# Mutating a nanobody against an Agrobacterium azoreductase

The starting design is a 120-residue nanobody (VHH) set against a helix and the neighbouring strands and loops of its target, the FMN-dependent NADH-azoreductase from Agrobacterium.

Target sequence: MKVFHVNASPRGTISTSLETAEHFLAQLGTAKPIQIDRLNLFSGELPEFGETAAAAKMALFSGAEMSVPQAKAWADVRSVYERLEAADLLVISTPLWNNGTPYALKQFIDIVTQPGWSFGFNPSTGYAPLLTGRKAVLIQASGVYYENIQSGFGSDFNMPYLMDWLDFIGIELAGRIDFSPTVLNMDVNTTKAETLAKAEALALAVAHNGERAHEVTG

Starting design: QVQLQESGGGLVQPGGSLRLSCTASESLYFFYSMGWYRQISGKERELVARINTYTSTTDYSDSVKGRFTITRDNTKNTVYLQMNSLKRGDTAVYYCNARKSRFPDAEQIWGQGTQVTVSS

This is the structural model for those sequences.
């Protein structure tokens, strides 16, 4: 099983989403052979999707040749996508920042979400997913927010957005794990133990149902 | 296999209220949307109300707007339809539906249906 682990947390030792993801991956690896491709979004590994990459995309769609800088910029963008394409399982570990998606995770999404790569478009019938047969696990940690918290204590627009995005590109959600709350929690050790137990159970479920569904439609 | 279990149907007078429940055998997060359709005798099955399970955005047919309310409880894997100000024209079999994706060919899961009868 090929796993692409996308980490959207900037610090490993204090990151509860990353710790939960590492526990999930360790349990998955004991249940079946896995290969982990790891991308840390705050390590500077992401290419810019700026003017040069946008111009390369325009040249591609018009059938024009790319300049040398444009070809390099597009190849860097393409290489990130190819890591996603090669995976059977996408694992995303993310904090909940400002009720939403950390900016580096949005940058990653914009890089890999390209027409003809992750989705198709027909003017008559609309969008179609191109990454079907892959699965994903979403792991979020939040300081204060948790599901059904009083409205004065924040909102979650990250997990709904990520789940909608996965559906758009055709990646099936295999599970989600929420480590919350991590702040003002008198019983945080119990919260952690329960979260890690959920990660273990999900790892076993993923190992048995496991991989990219090659020929599921056949 | 995922199963949907409906409850709450029955006989009610015009102007009355009923609450339908639909409990899924799995977490609601595994579905893109859930909702209710109805089949009025002699007609095709039609959408009544739908909720997006990611965003909680709702969609209602024009004939039920302002009278019916769809809600969910993720901790119980349950979607509810509160039906107020019921009319004779609301008499139908009500089916719970879950869709796996936004795309037209997405797998759909149907409940067995529950009868709602509005009669005086």
């Amino acid at each position: 099983m090929k796993v692409f682990h996308v980490n959207a947390s900037p610090r490993g030792t204090i990151s509860t989403s990353l710790e939960t993801a590492e526990h999930f991956l360790a349990q998955l690896g004991t249940a079946k052979p896995i290969q982990i491709d790891r991308l840390n979004l705050f390590s500077g590994e992401l290419p810019e999707f700026g003017e040069t990459a946008a111009a390369a995309k325009m040249a591609l769609f018009s059938g024009a040749e790319m300049s040398v800088p444009q070809a390099k910029a597009w190849a860097d963008v393409r290489s990130v996508y190819e890591r996603l394409e090669a995976a059977d399982l996408l694992v995303i570990s993310t904090p909940l920042w400002n009720n939403g998606t950390p900016y580096a995770l949005k940058q990653f999404i914009d890089i890999v979400t390209q027409p003809g790569w992750s989705f198709g478009f027909n003017p008559s019938t609309g969008y179609a997913p191109l990454l079907t047969g892959r699965k994903a696990v979403l792991i979020q940690a939040s300081g204060v927010y948790y599901e059904n918290i009083q409205s004065g204590f924040g909102s979650d627009f990250n997990m709904p957005y990520l789940m909608d995005w996965l559906d758009f590109i055709g990646i099936e959600l295999a599970g989600r794990i929420d480590f919350s709350p991590t702040v003002l929690n008198m019983d945080v050790n119990t919260t952690k133990a329960e979260t890690l137990a959920k990660a273990e159970a999900l790892a076993l479920a993923v190992a048995h149902n496991g991989e990219r569904a090659h020929e599921v439609t056949g | 296999q995922v199963q949907l279990q409906e409850s709450g149907g029955g006989l009610v007078q015009p102007g009355g209220s009923l609450r339908l429940s639909c409990t899924a055998s799995e977490s609601l997060y595994f579905f893109y949307s859930m909702g209710w359709y109805r089949q009025i005798s002699g007609k095709e099955r039609e959408l009544v109300a739908r909720i997006n399970t990611y965003t909680s955005t709702t969609d209602y047919s024009d004939s039920v707007k302002g009278r019916f309310t769809i809600t969910r409880d993720n901790t119980k894997n349950t979607v509810y339809l509160q039906m107020n100000s019921l009319k004779r024209g609301d008499t139908a079999v009500y089916y719970c539906n879950a869709r796996k994706s936004r795309f037209p060919d997405a797998e759909q899961i149907w409940g067995q249906g529950t009868q709602v009868t509005v009669s005086s």

All structures and binding effects here are model predictions, and experiments might show something different. Residues are numbered sequentially along each chain, not by an antibody scheme.

In the binder's CDR3, R102 forms salt bridges with target D164 and D167, S101 hydrogen-bonds to D167, and F103 rests against target A128, P129 and F168. Y54 of CDR2 lies on target M163 and D164. In CDR1, Y32 touches target D167, while Y29 leans on target M163 and R176. Both Y29 and the framework residue N74 hydrogen-bond to target E147.

## Candidate 1: R102Q

The R102Q mutation severely compromises predicted affinity for the target. Besides its salt bridges, binder R102 hydrogen-bonds to the backbone of target D164, bonds to D167 through its own backbone, and lies against F168. Glutamine is shorter and neutral, so lost charge pairing is a likely cause, although the variant has no reliable pose to inspect.

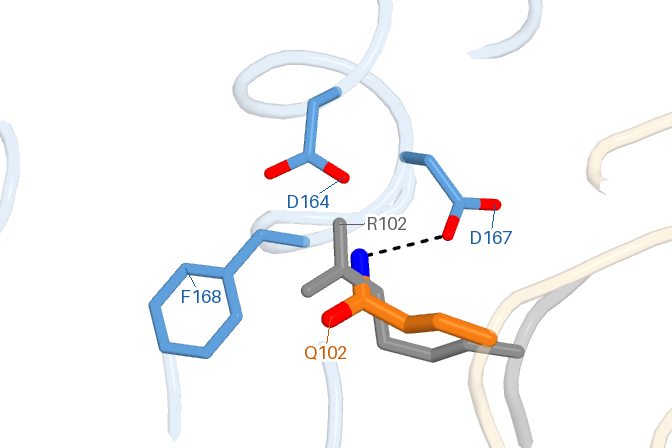
R102Q, with the old side chain in gray, the new one in orange, and target D164, D167 and F168 in blue. Each close-up shows one of several predicted models, with close polar atoms joined by dashes; only those that persist from model to model count as bonds in the text.

## Candidate 2: R102D

Introduced into the binder, R102D gives a predicted affinity that is far lower. Aspartate would put a negative charge beside target D164 and D167, plausibly turning attraction into repulsion. The modelled complex is too uncertain to confirm this.

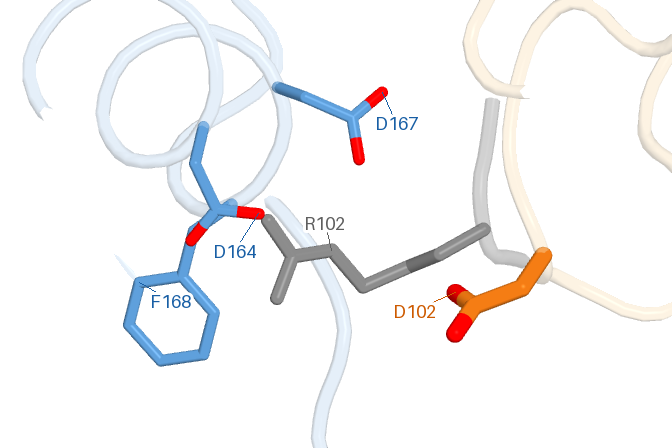
R102D laid onto the earlier design's pose, with target D164, D167 and F168.

## Candidate 3: S101R

Against the best design so far, the S101R variant loses heavily on computed affinity. The small CDR3 serine hydrogen-bonds to target D167, and with arginine the binder cannot be placed with confidence. Extra positive charge might seem to suit an acidic surface, but this position may lack room for so long a side chain.

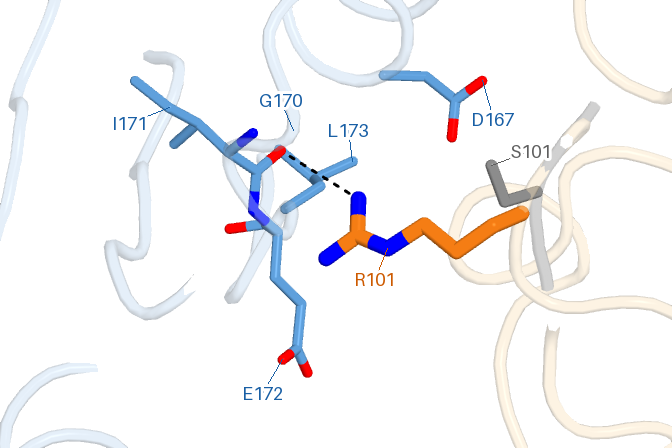
S101R, shown with target D167, G170, I171, E172 and L173.

## Candidate 4: F103L

The F103L mutation sharply reduces predicted affinity. The binder's phenylalanine spans target A128, P129 and F168, whereas the leucine variant has no dependable contacts to compare. Leucine is also hydrophobic, which suggests that the reach and flat face of the ring matter.

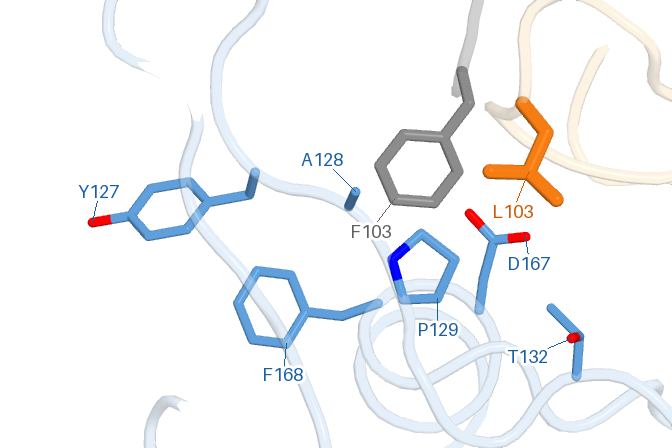
F103L among target Y127, A128, P129, T132, D167 and F168.

## Candidate 5: Y32W

Placed in CDR1, Y32W gives a modelled affinity that is compromised. The tyrosine sits against target D167, and the larger indole may fit that space poorly. Without a trustworthy pose for the variant, this remains a guess.

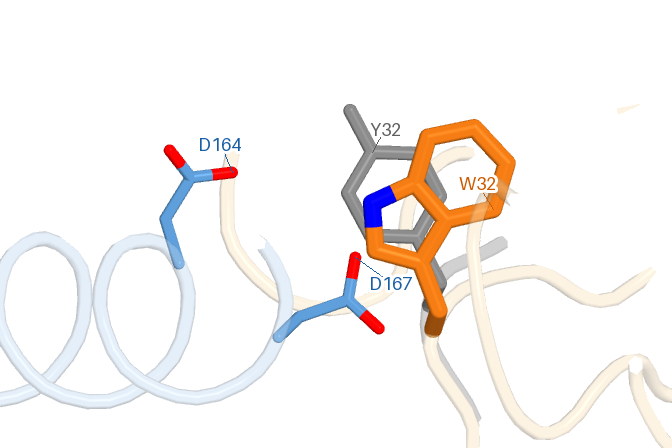
Y32W beside target D164 and D167.

## Candidate 6: R102N

Compared with the best design so far, the R102N variant falls far behind on predicted affinity. Its placement is unresolved, but asparagine has neither the charge nor the length that arginine uses to bridge target D164 and D167. As with glutamine, polarity alone seems insufficient.

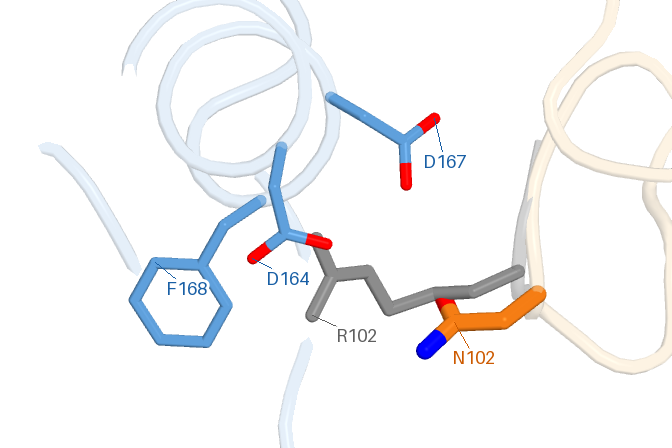
R102N overlaid on the earlier design's pose, near target D164, D167 and F168.

## Candidate 7: K100Y

The K100Y mutation greatly weakens computed affinity. This CDR3 lysine only grazes target D167, and the variant yields no reliable arrangement, so the contacts do not explain the size of the loss. Its positive charge may help near an acidic surface even without close pairing.

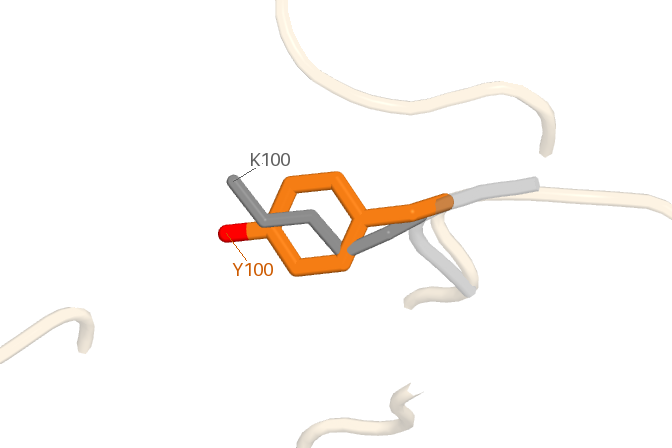
K100Y laid onto the earlier design's pose, with no target residue close enough to draw.

## Candidate 8: R102Y

Introduced into CDR3, R102Y leaves predicted affinity much reduced. Tyrosine could in principle lie against target F168, but it cannot replace the salt bridges to D164 and D167, and no convincing pose emerges. The starting design remains the best design so far.

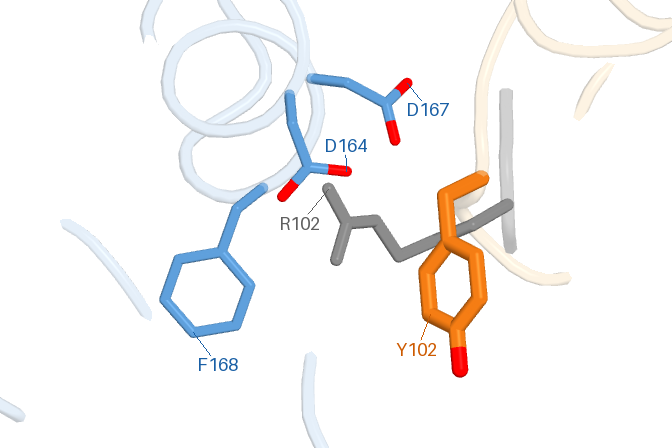
R102Y superimposed on the earlier design's pose, with target D164, D167 and F168.

## Candidate 9: S56G

Against the best design so far, the S56G variant roughly ties on predicted affinity. Neither serine nor glycine keeps a lasting contact with the target at this CDR2 position, which fits the neutral result. Elsewhere, binder F30 gains a contact with target L173, to no evident benefit. The mutation is not carried forward.

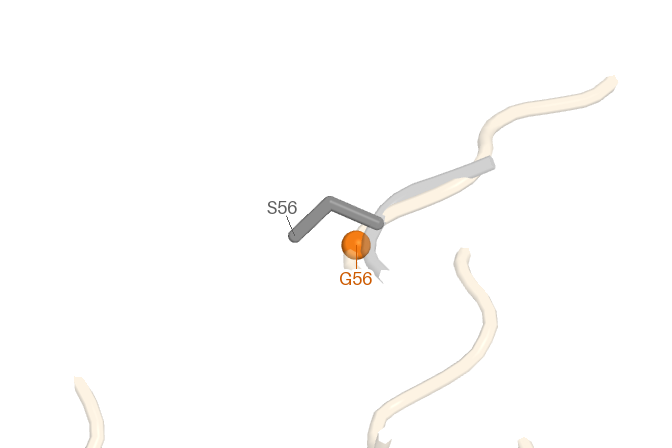
S56G, with no target residue near enough to be shown.

## Candidate 10: F103Y

The F103Y mutation boosts predicted affinity for the target. Tyrosine preserves the ring's contacts with target A128, P129 and F168, extends them to Y127, and adds a hydrogen bond to the F168 backbone. The gain probably comes from adding a polar anchor while keeping the aromatic fit. F103Y is carried forward.

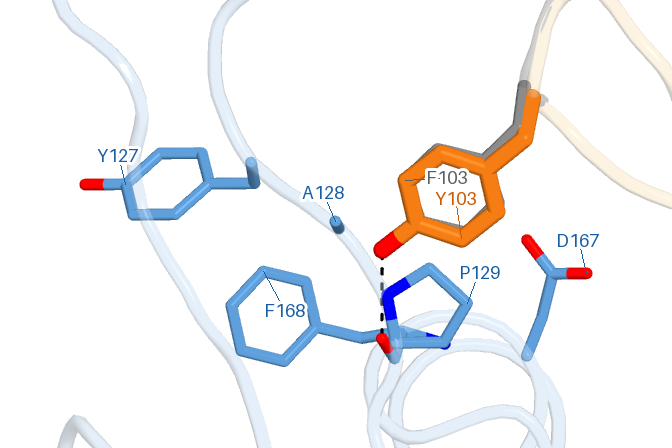
F103Y with target Y127, A128, P129, D167 and F168.

## Candidate 11: F30L

Introduced into the binder, F30L gives a computed affinity that is improved. In the design carrying Y103, F30 of CDR1 lies across target L173, A174 and G175, while leucine touches only L173 and A174. The smaller aliphatic side chain may settle more comfortably on this loop, though the contacts alone do not explain the gain. F30L is kept alongside F103Y.

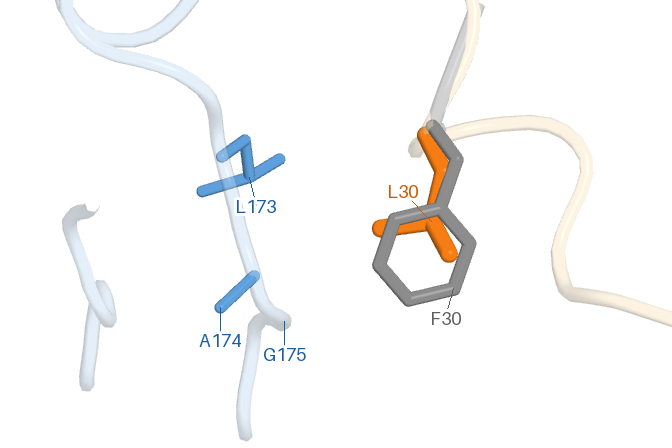
F30L next to target L173, A174 and G175.

## Candidate 12: R102Y

Against the best design so far, now carrying L30 and Y103, the R102Y variant loses by a wide margin on predicted affinity. The arginine it replaces still pairs with target D164 and D167, and the tyrosine variant again has no well-defined pose. Gains elsewhere apparently do not make that pairing dispensable.

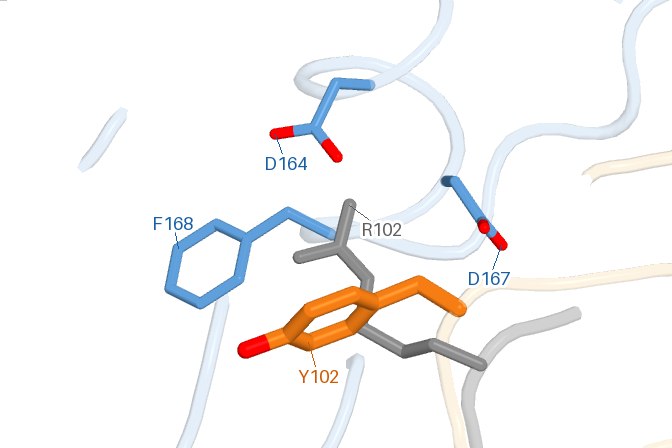
R102Y beside target D164, D167 and F168.

## Candidate 13: T55W

The T55W mutation raises modelled affinity for the target. Threonine makes no persistent contact from this CDR2 position, whereas tryptophan reaches target P160, Y161 and D164 and hydrogen-bonds to D164. An indole offers both a broad nonpolar face and an NH donor, which seems to suit this mixed stretch of helix.

Nearby, binder Y54 picks up a contact with target D167 as binder Y32 loses its own. T55W joins F30L and F103Y in the best design so far.

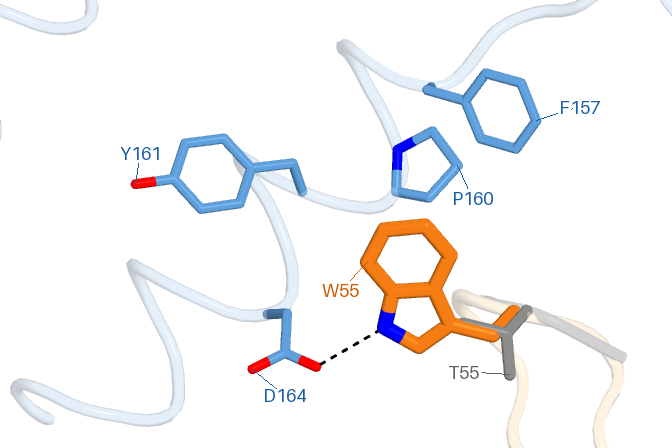
T55W with target F157, P160, Y161 and D164.

## Candidate 14: Y54N

Placed in CDR2, Y54N gives a predicted affinity that is severely compromised. Tyrosine covers target M163, D164 and D167, while asparagine touches P160 and M163. Binder Y32 regains target D167, but binder L30 loses target A174 and binder W55 loses its hydrogen bond to D164. The ring may therefore both cover the helix and help position other binder residues, and Y54 stays.

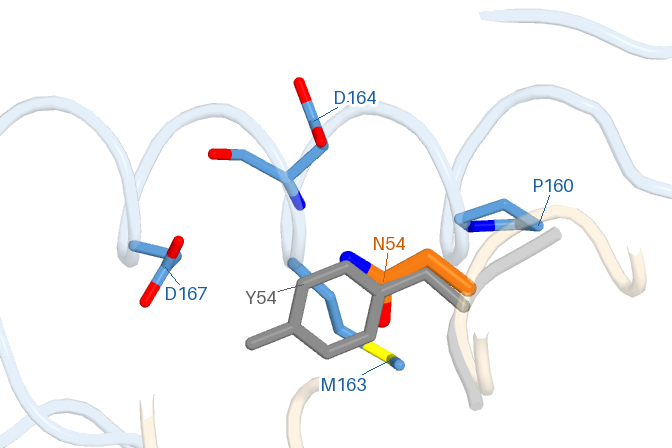
Y54N near target P160, M163, D164 and D167.

## Candidate 15: R102Y

Compared with the best design so far, which now includes W55, the R102Y variant is far weaker in computed affinity. This time the contacts can be read: only the hydrogen bond from the residue's own backbone to target D167 survives. The salt bridges, the bond to the D164 backbone and the close fit against D167 and F168 all disappear, supporting the inference that the arginine side chain anchors CDR3.

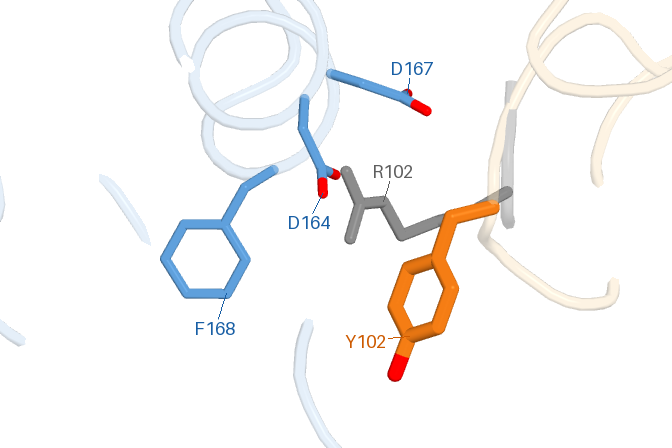
R102Y in close-up with target D164, D167 and F168.

## Candidate 16: Y103I

The Y103I mutation cuts predicted affinity steeply. Isoleucine retains only target P129, giving up Y127, A128, F168 and the hydrogen bond to the F168 backbone. A salt bridge between binder K100 and target E172, present in the best design so far, also goes. As with leucine earlier, an aliphatic side chain appears unable to stand in for the ring.

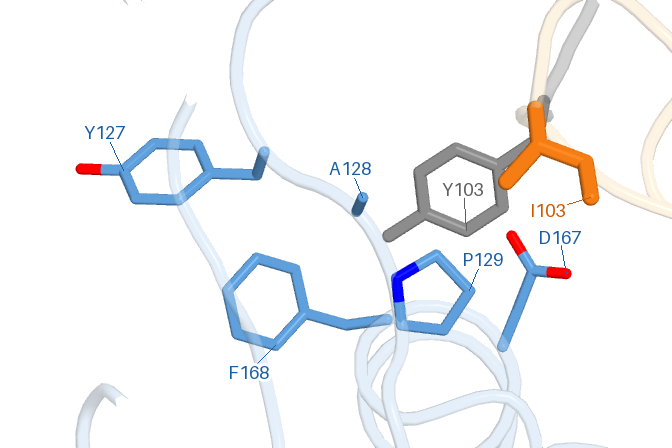
Y103I among target Y127, A128, P129, D167 and F168.

## Candidate 17: W55I

Introduced into the binder, W55I gives an expected affinity that is lower. Isoleucine merely brushes target P160 and loses Y161 and D164, including the hydrogen bond. The contact with target D167 passes back from binder Y54 to Y32. Like threonine, isoleucine is probably too short to cover this part of the helix, and W55 stays.

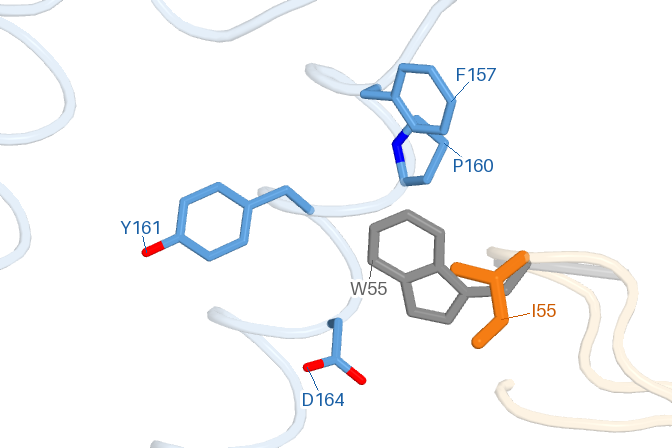
W55I beside target F157, P160, Y161 and D164.

## The final design

The best design overall is candidate 13, which carries F30L, T55W and F103Y. Its predicted affinity is far better than that of the starting design, and its interface is modelled with confidence.

Final design: QVQLQESGGGLVQPGGSLRLSCTASESLYLFYSMGWYRQISGKERELVARINTYWSTTDYSDSVKGRFTITRDNTKNTVYLQMNSLKRGDTAVYYCNARKSRYPDAEQIWGQGTQVTVSS

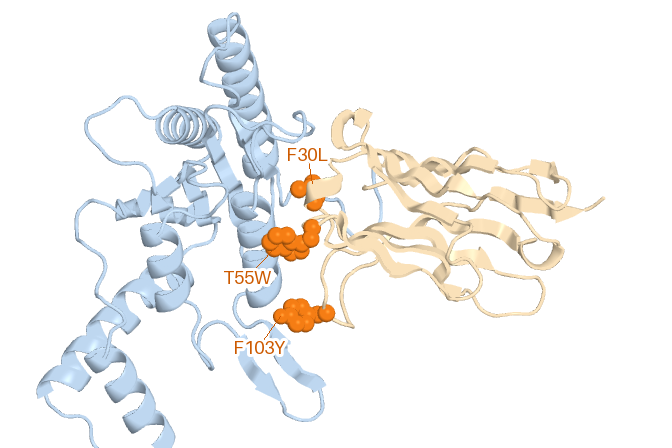
The whole final complex, with the target in pale blue, the binder in pale orange, and the side chains changed by F30L, T55W and F103Y as orange spheres.

## What this target wants from a binder

The predictions favor an arginine at binder position 102, paired with target D164 and D167. Beside it they favor a small hydrogen-bonding serine at 101 and a lysine at 100, which reaches target E172 in the final design.

Around this charged centre, the predictions favor aromatic side chains. Tyrosine at 103 fits the target patch formed by Y127, A128, P129 and F168, tyrosine at 54 covers target M163, D164 and D167, and tryptophan at 55 extends to target P160 and Y161 while bonding to D164. Larger is not always better: leucine is preferred to phenylalanine at 30, against target L173 and A174, and tyrosine to tryptophan at 32. Binder Y29 and N74 bond to target E147 in both the starting and final designs, but no candidate tests their importance.

The changes to avoid, by these predictions, are removing the positive charge at 100 or 102, putting arginine at 101, and trading the rings at 54, 55 or 103 for smaller nonaromatic side chains.